Substitutions in an antibody Fv modeled against a bacterial metal-binding protein

The target is a metal-binding protein from Pseudomonadota, and the sequence used may represent a single domain of it.

Target sequence: MSRNRLIKCLSGGLLAAYSLSALAAPTIDVHSDPNCGCCSDWVAHLEEAGFDVNHHRDGDVRAIKMANGVSPELASCHTALVDGYVIEGHVPASDIKRLLEERPDVVGLTVPGMPHGSPGMETGRVDDYAVLSWTRNDSPPAIFSEYTQ

Starting Fv, with heavy (HC) and light (LC) chain variable domains: VH: EVQLQESGPSLVKPSQTLSLTCSVTGDSITNNLWSWIRKFPGNKLEYMGYIVGIGLAYYHPSLKSRISITRDTSKNQYYLQLNSVTTEDTATYYCARIVRYYWGQGTSVTVSS VL: DIVLTQSPATLSVTPGDSVSLSCRASQSVDNKLHWYQQKSHESPRLLIKYASKLQSGIPSRFSGSGSGTDFTLSINSVETEDFGMYFCQQNKSFPYTFGGGTKLEIK

The two are predicted to dock like this:
């Protein structure tokens, strides 16, 4: 990162000045079982949208889910981590971009199940589905986006 | 085409448990969000709760102590259980998918002695 | 709970009239306000979602407007098949809630 100025007034206790250079695309760490084909198609979708993706096929996916607050009831075939958010299932890249722009106080986003027509599930049939956000408390998940015909 | 169909008893005695089934075709209940809604005499609608398709359920606070929403993915069905019913639970009960809001036909349940 | 107040409770009209039905929320629901029609002995039918998005298969004489706390369902040139109950519903905040309904009836 190239910085053209010095921060000289740090004694005031003010928030640090941000360098607002052009930001690189965020890196997404995707964890899946080794043989998950729809996970690879989802990764391709993210890369096409401009994300830099590290796809880990050799880790303990269940342990990663547990460490990041993904309950068994929300679990899918892969779990992705980006800027402190958890992305569970076949979430469209556009919703990840909106999440990172808005920075809501949530754990992450999930698509329940594997609906046909979601990213990585382009099987010819297109089903309705929703993207949900959830929090660490017991509050109900919120609808973040809907995809309907 | 997505279709939902309620089934269960039409008459339940006070203090007993009301149990209803929603049978779903045209979508997998592991997708989307699946709800129970009831319509009282006098046309008041109450959103009772919903289940996220993989099993996590959320309930109206006034019902939380006596309601259960569960599912059986092998039968593509989800269920309502309402314990300790009173005559005030007399209503038409609907199952409905939240996304695009497909509704069942409704089933009338009367609670009386 | 977010209370939705619908007015009028009953609206008596002649086919061909244009009408507006009101739904007011006790706090902002942003655009997460939806309109249903329910005829006698039928299930509710979604007409409008997210305040203004007309659903597939719903006649274009139906339209919705509003945001925040004040919402309107409009029917241009009411037809005989339009008579029945109309409900608004919010899904901004759980528990999701319905309005008390407006009955649209023939004069």
């Amino acid at each position: 990162m190239s910085r053209n100025r010095l921060i000289k007034c740090l004694s005031g206790g003010l928030l640090a000045a941000y360098s607002l250079s052009a930001l690189a695309a965020p890196t997404i760490d995707v964890h899946s079982d080794p043989n998950c084909g729809c996970c690879s198609d989802w990764v391709a979708h993210l890369e096409e949208a401009g994300f830099d993706v590290n796809h880990h096929r050799d880790g303990d996916v269940r342990a990663i889910k547990m460490a990041n607050g993904v309950s068994p009831e929300l679990a899918s075939c892969h779990t992705a981590l980006v800027d402190g958010y958890v992305i569970e299932g076949h979430v469209p890249a556009s919703d990840i971009k909106r999440l990172l722009e808005e920075r809501p106080d949530v754990v992450g986003l999930t698509v329940p199940g594997m609906p046909h027509g979601s990213p990585g599930m382009e099987t010819g049939r297109v089903d309705d589905y929703a993207v949900l956000s959830w929090t660490r408390n017991d509050s109900p998940p919120a609808i973040f986006s809907e995809y309907t015909q | 085409e997505v279709q939902l169909q309620e089934s269960g008893p039409s008459l339940v005695k006070p203090s007993q448990t009301l149990s209803l089934t929603c049978s779903v075709t045209g979508d997998s209940i592991t997708n989307n969000l699946w709800s129970w809604i009831r319509k009282f005499p006098g046309n008041k609608l109450e959103y009772m709760g919903y289940i996220v398709g993989i099993g996590l359920a959320y309930y109206h606070p006034s019902l939380k102590s006596r309601i259960s929403i569960t599912r059986d993915t092998s039968k593509n069905q989800y269920y309502l259980q309402l314990n300790s019913v009173t005559t005030e639970d007399t209503a038409t009960y609907y199952c409905a998918r939240i996304v695009r809001y497909y509704w069942g036909q409704g089933t009338s349940v009367t609670v009386s002695s | 709970d977010i209370v939705l107040t619908q007015s009028p409770a009953t609206l008596s009209v002649t086919p061909g009239d244009s009408v507006s039905l009101s739904c007011r929320a006790s706090q902002s629901v942003d655009n997460k306000l939806h309109w249903y029609q329910q005829k006698s002995h039928e299930s509710p039918r979604l007409l409008i979602k997210y305040a203004s998005k007309l659903q597939s298969g719903i006649p274009s004489r139906f339209s919705g407007s509003g945001s925040g706390t004040d919402f309107t369902l409009s029917i241009n040139s009411v037809e005989t098949e339009d008579f029945g109950m109309y409900f608004c519903q919010q899904n901004k905040s759980f528990p999701y809630t319905f309005g008390g309904g407006t009955k649209l009836e023939i004069k």

The site combines strand residues, including T110, Y129, A130, L132, I143 and E146, with loops spanning P72–A75, P112–P115, D127–D128 and P140–P141. It offers nonpolar patches, acidic side chains and exposed backbone. Numbering is sequential along each chain and follows no antibody convention. Binder residues are marked HC or LC, and unmarked residues belong to the target. All structures and binding outcomes here are computational estimates, and none has been measured. Each trial modifies the best design so far, which is initially the starting Fv.

Trial 1 makes the substitution HC Y58→Q in CDR-H2, and modeling suggests a large loss of affinity. The tyrosine lies against P140 and P141, a natural pairing of an aromatic ring with proline rings. With glutamine, the complex cannot be placed reliably, so the new contacts are unknown. A flexible polar amide is probably a poor cover for this nonpolar patch. The tyrosine stays.

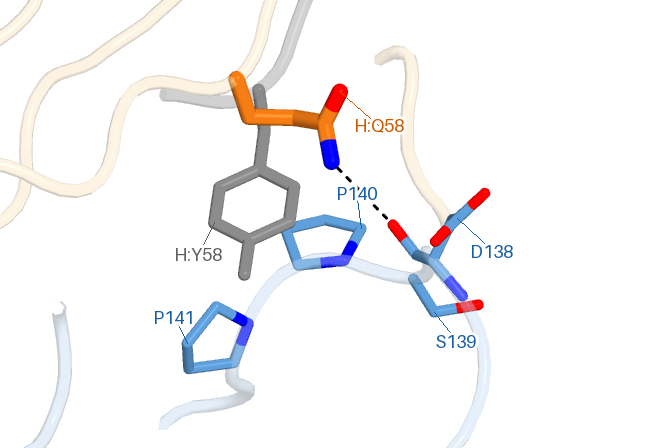
HC Y58→Q beside target residues D138–P141, with the old side chain in gray, the new one in orange and the target's residues in blue. Dashes in these pictures mark polar contacts in a single prediction; some don't hold up in repeat predictions, and the text doesn't count them.

In trial 2, LC K32→G in CDR-L1 can be regarded as neutral for predicted binding. The lysine donates a hydrogen bond to the backbone of I143, whereas glycine makes no consistent contact. The bond appears to contribute little, perhaps because water serves an exposed lysine equally well. The substitution is not carried forward.

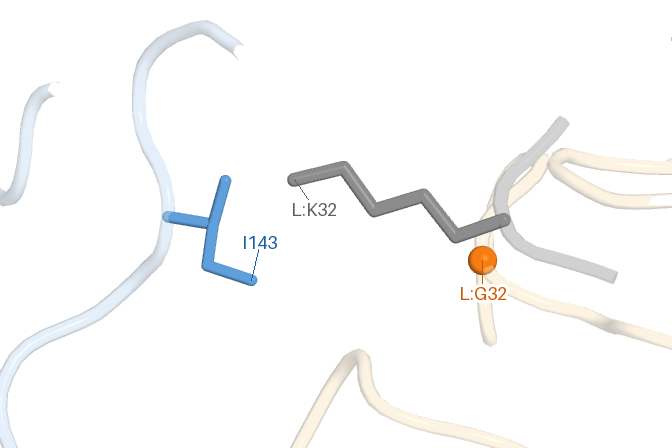
LC K32→G beside target residue I143.

Trial 3 modifies CDR-H3 through HC R97→N, and predicted affinity falls sharply. The arginine rests against D128 and forms a salt bridge with it. The asparagine variant yields no dependable model of the complex, but a short, neutral side chain cannot supply that charge pairing, which plausibly explains the loss. The arginine is kept.

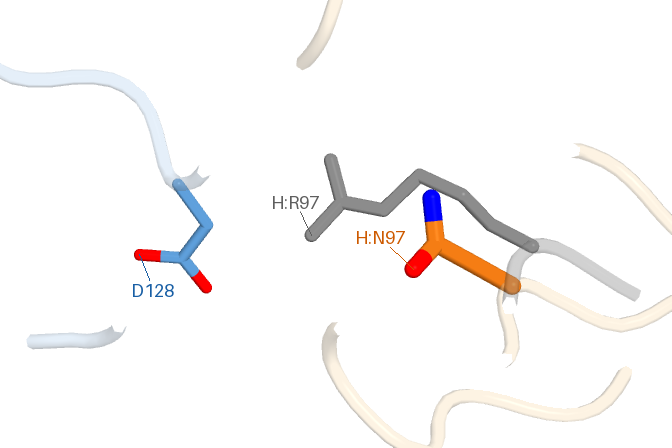
HC R97→N beside target residue D128.

In trial 4, the complex bearing HC I54→Q in CDR-H2 is predicted to be tighter than that of the starting Fv. Isoleucine makes only packing contacts, with E73 and L74. Glutamine stays against E73 and adds a backbone-to-backbone hydrogen bond with it, while HC Y50 loses its bond to the P141 backbone. Because the new bond does not use the amide, the benefit may partly reflect how an unbranched, polar residue lets the loop settle. This variant becomes the best design so far.

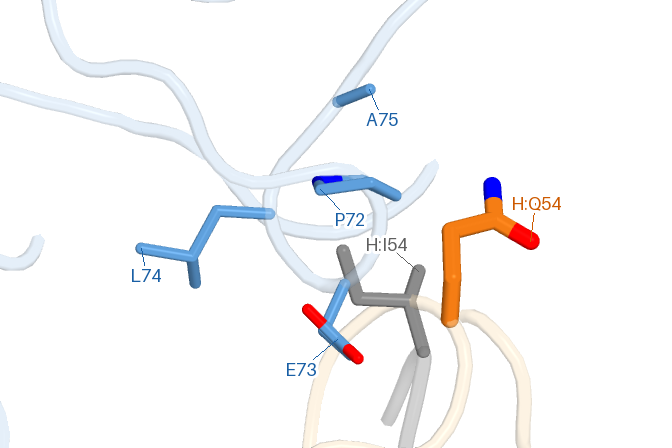
HC I54→Q beside target residues P72–A75.

For trial 5, modeling suggests that HC Y58→V in CDR-H2 brings a gain in affinity. Valine touches only P140, where tyrosine covers both prolines, but its neighbors shift. HC V52 reaches L132, and HC Q54 trades its E73 contacts for packing against L74 and a hydrogen bond to that residue's backbone. LC K32 loses its bond to I143. A compact residue may let CDR-H2 seat more favorably while, unlike the glutamine tried on the starting Fv, keeping the proline contact nonpolar. The best design so far now carries HC Q54 and HC V58.

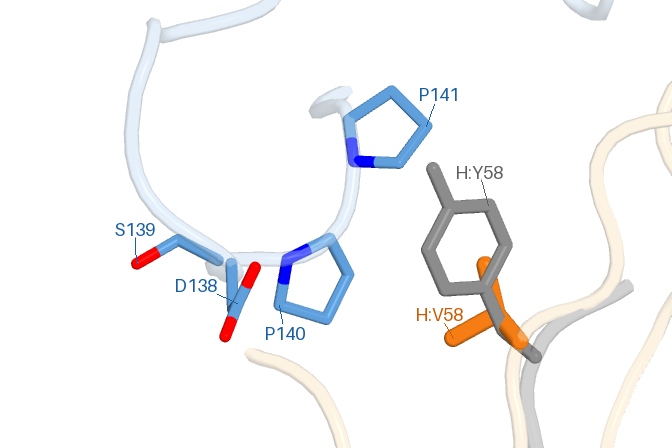
HC Y58→V beside target residues D138–P141.

Trial 6, HC V99→F in CDR-H3, amounts to a large downgrade in predicted binding. Valine fits against D128, Y129 and A130. Phenylalanine keeps the last two, leaves D128 and extends to I143 and E146. Meanwhile, the salt bridge from LC K49 to E146 disappears, as does the hydrogen bond from HC R100 to the Q149 backbone. The ring seems to crowd these polar interactions, so its wider reach is of no benefit. Valine remains.

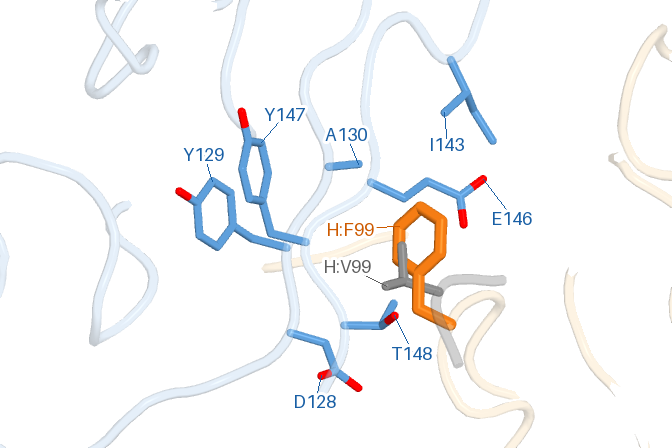
HC V99→F with target residues D128–A130, I143 and E146–T148.

Trial 7 alters CDR-H2 through HC L56→I, and computed affinity drops steeply. Leucine contacts E73, L74 and P141, and its backbone forms a hydrogen bond with that of E73. Isoleucine still meets E73 and L74 but loses both P141 and the bond. HC Q54 also loses a hydrogen bond to T110, and HC V99 parts from D128. The two isomers are similarly hydrophobic, so shape is the likely cause, with a branch next to the backbone hindering the loop's fit. Leucine is retained.

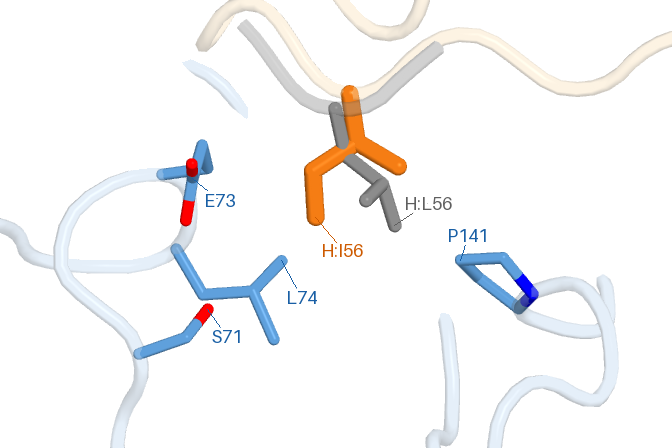
HC L56→I with target residues S71, E73, L74 and P141.

In trial 8, the complex bearing HC Y101→N in CDR-H3 is predicted to be about as tight as with the best design so far. Neither residue touches the target consistently, which fits the lack of effect. The hydrogen bond from LC K49 to T148 is lost without evident cost. The substitution is not adopted.

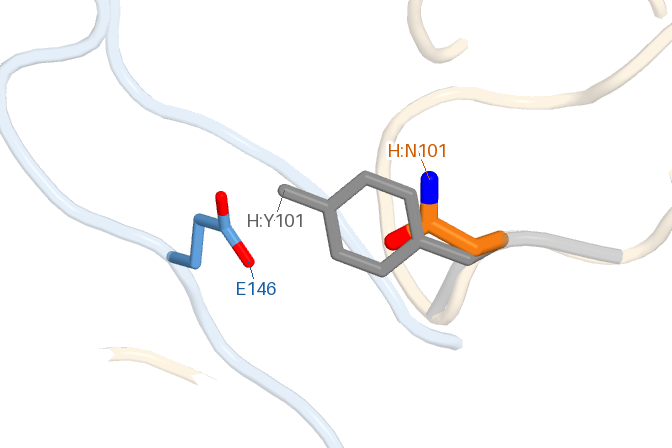
HC Y101→N with target residue E146.

With HC V52→W in CDR-H2, trial 9, modeling points to much weaker binding. Valine sits against P112 and L132. Tryptophan gives up P112 and spreads across L74, T110, L132 and P141. HC Q54 loses its hold on L74 and T110, and instead contacts E73 and bonds to the backbones of E73 and A75. The indole appears to take the space that the glutamine needs, and the added contacts do not compensate. Valine is kept.

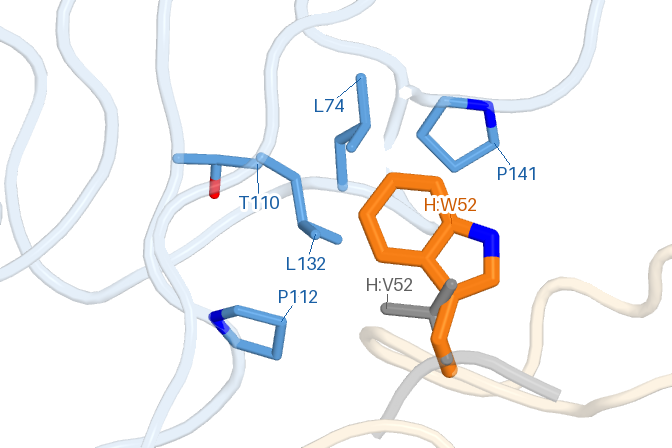
HC V52→W with target residues L74, T110, P112, L132 and P141.

Trial 10, HC R97→K in CDR-H3, counts as a downgrade in predicted binding. Lysine preserves both the packing and the salt bridge with D128, but the surroundings change. HC D27 comes close to the like-charged D128, HC N31 exchanges its bond to the M114 backbone for one to D127, and HC Q54 slips from L74 to E73. Together with the larger loss for asparagine, this suggests that positive charge helps and that arginine's longer reach and broad guanidinium group position the binder better. Arginine stays.

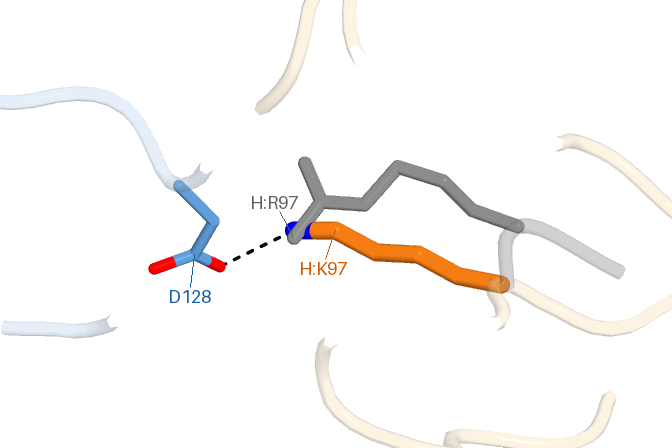
HC R97→K beside target residue D128.

Trial 11 shortens a CDR-H2 side chain through HC Q54→N, and predicted affinity falls markedly. In the best design so far, glutamine lies against L74 and P112 and forms hydrogen bonds with T110 and the L74 backbone. Asparagine contacts E73 and L74 and bonds to the E73 backbone, but reaches neither T110 nor P112. HC L56 loses its E73 backbone bond and its L74 contact, and HC V99 leaves D128. An amide alone is evidently not enough, and glutamine's extra methylene probably supplies the necessary reach. Glutamine is retained.

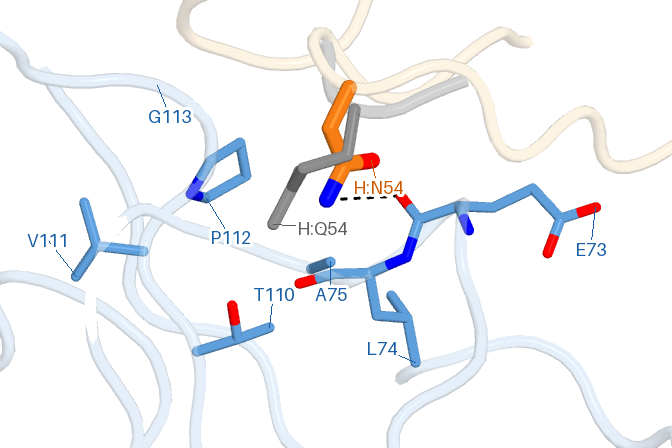
HC Q54→N with target residues E73–A75 and T110–G113.

In trial 12, the complex bearing HC N32→G in CDR-H1 is expected to be far looser than with the best design so far. Asparagine forms a hydrogen bond with the D128 backbone, while glycine has no stable contact. HC R97 picks up a bond to that backbone, but HC T30 loses its backbone bond with G113, and HC Q54 again moves from L74 to E73. The asparagine may both anchor and shape CDR-H1, which glycine would leave more flexible. It stays in the design.

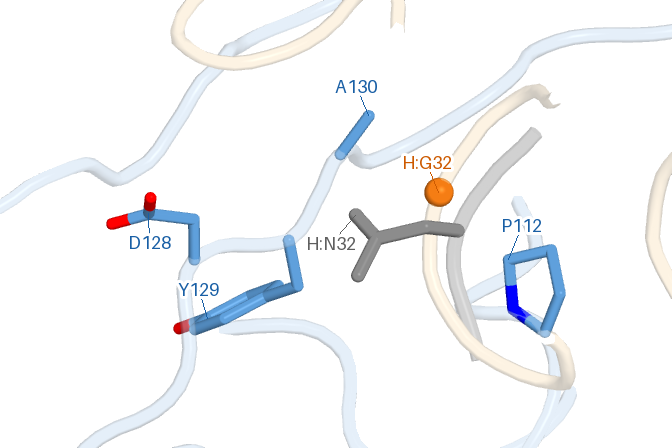
HC N32→G with target residues P112 and D128–A130.

For trial 13, modeling indicates that HC L56→P in CDR-H2 costs a great deal of affinity. Proline only grazes E73 and L74, losing leucine's P141 contact and its backbone bond with E73. HC Q54 also lets go of L74 and T110. Proline has no backbone NH and restricts the loop, so, like isoleucine, it probably disrupts the local backbone fit. Leucine remains.

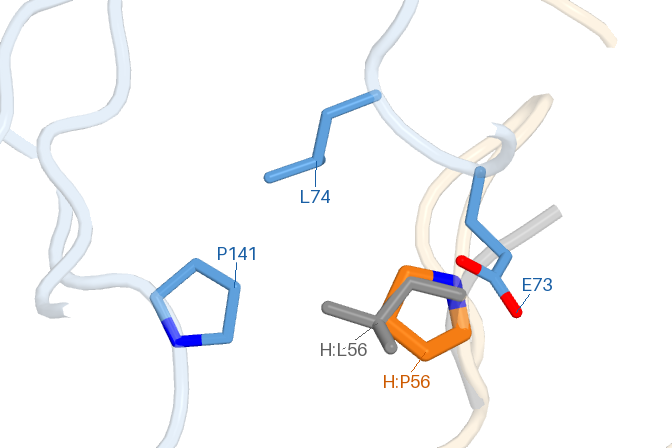
HC L56→P with target residues E73, L74 and P141.

Trial 14, HC V99→I in CDR-H3, is essentially neutral for predicted binding. Isoleucine keeps the A130 contact and exchanges valine's contacts with D128 and Y129 for one with E146. Unlike phenylalanine, it leaves the nearby polar interactions intact, suggesting room for an extra methylene but not for a ring. The substitution is not carried forward.

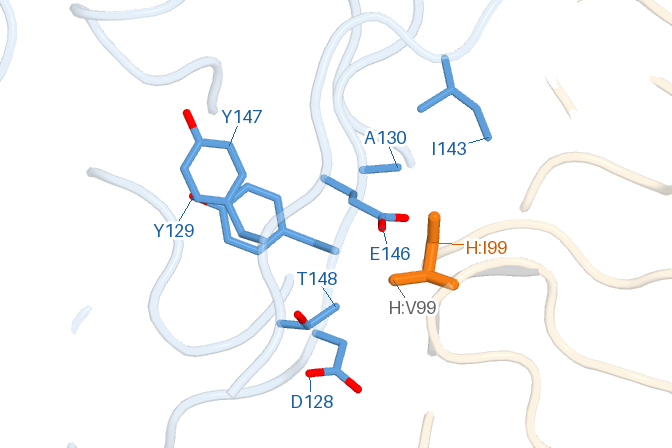
HC V99→I with target residues D128–A130, I143 and E146–T148.

The best design overall is that of trial 5, combining HC I54→Q and HC Y58→V. It is predicted to bind far better than the starting Fv, and its interface is modeled with confidence.

Final sequence: VH: EVQLQESGPSLVKPSQTLSLTCSVTGDSITNNLWSWIRKFPGNKLEYMGYIVGQGLAVYHPSLKSRISITRDTSKNQYYLQLNSVTTEDTATYYCARIVRYYWGQGTSVTVSS VL: DIVLTQSPATLSVTPGDSVSLSCRASQSVDNKLHWYQQKSHESPRLLIKYASKLQSGIPSRFSGSGSGTDFTLSINSVETEDFGMYFCQQNKSFPYTFGGGTKLEIK

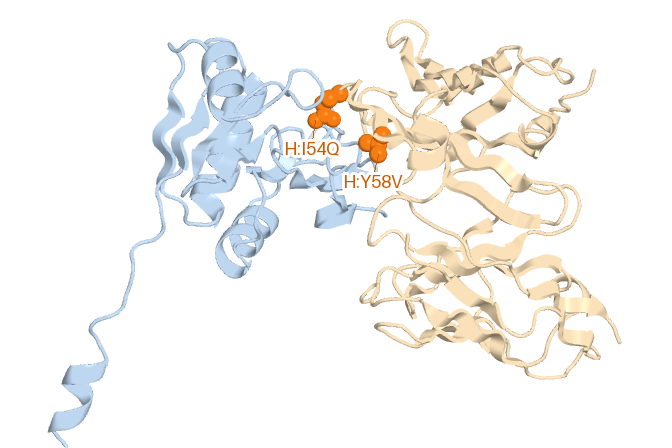
The whole final complex, with the target in pale blue, the binder in pale orange and the side chains that differ from the start as orange spheres.

For this target, the predictions favor a closely fitted CDR-H2: a small nonpolar residue at HC 52 against P112 and L132, glutamine at HC 54 reaching L74 and T110, leucine at HC 56 along E73, L74 and P141, and valine at HC 58 against P140. Around D128, they favor arginine at HC 97 for the carboxylate, asparagine at HC 32 for the backbone, and valine or isoleucine at HC 99 beside A130. HC R100 and LC K49 also pair with the acidic D128 and E146 in the model, though neither is tested directly. LC 32 and HC 101 each tolerate the one replacement tried. The predictions argue against large aromatics at HC 52 and HC 99, isoleucine or proline at HC 56, glutamine at HC 58, and shorter side chains in place of HC N32, HC Q54 or HC R97.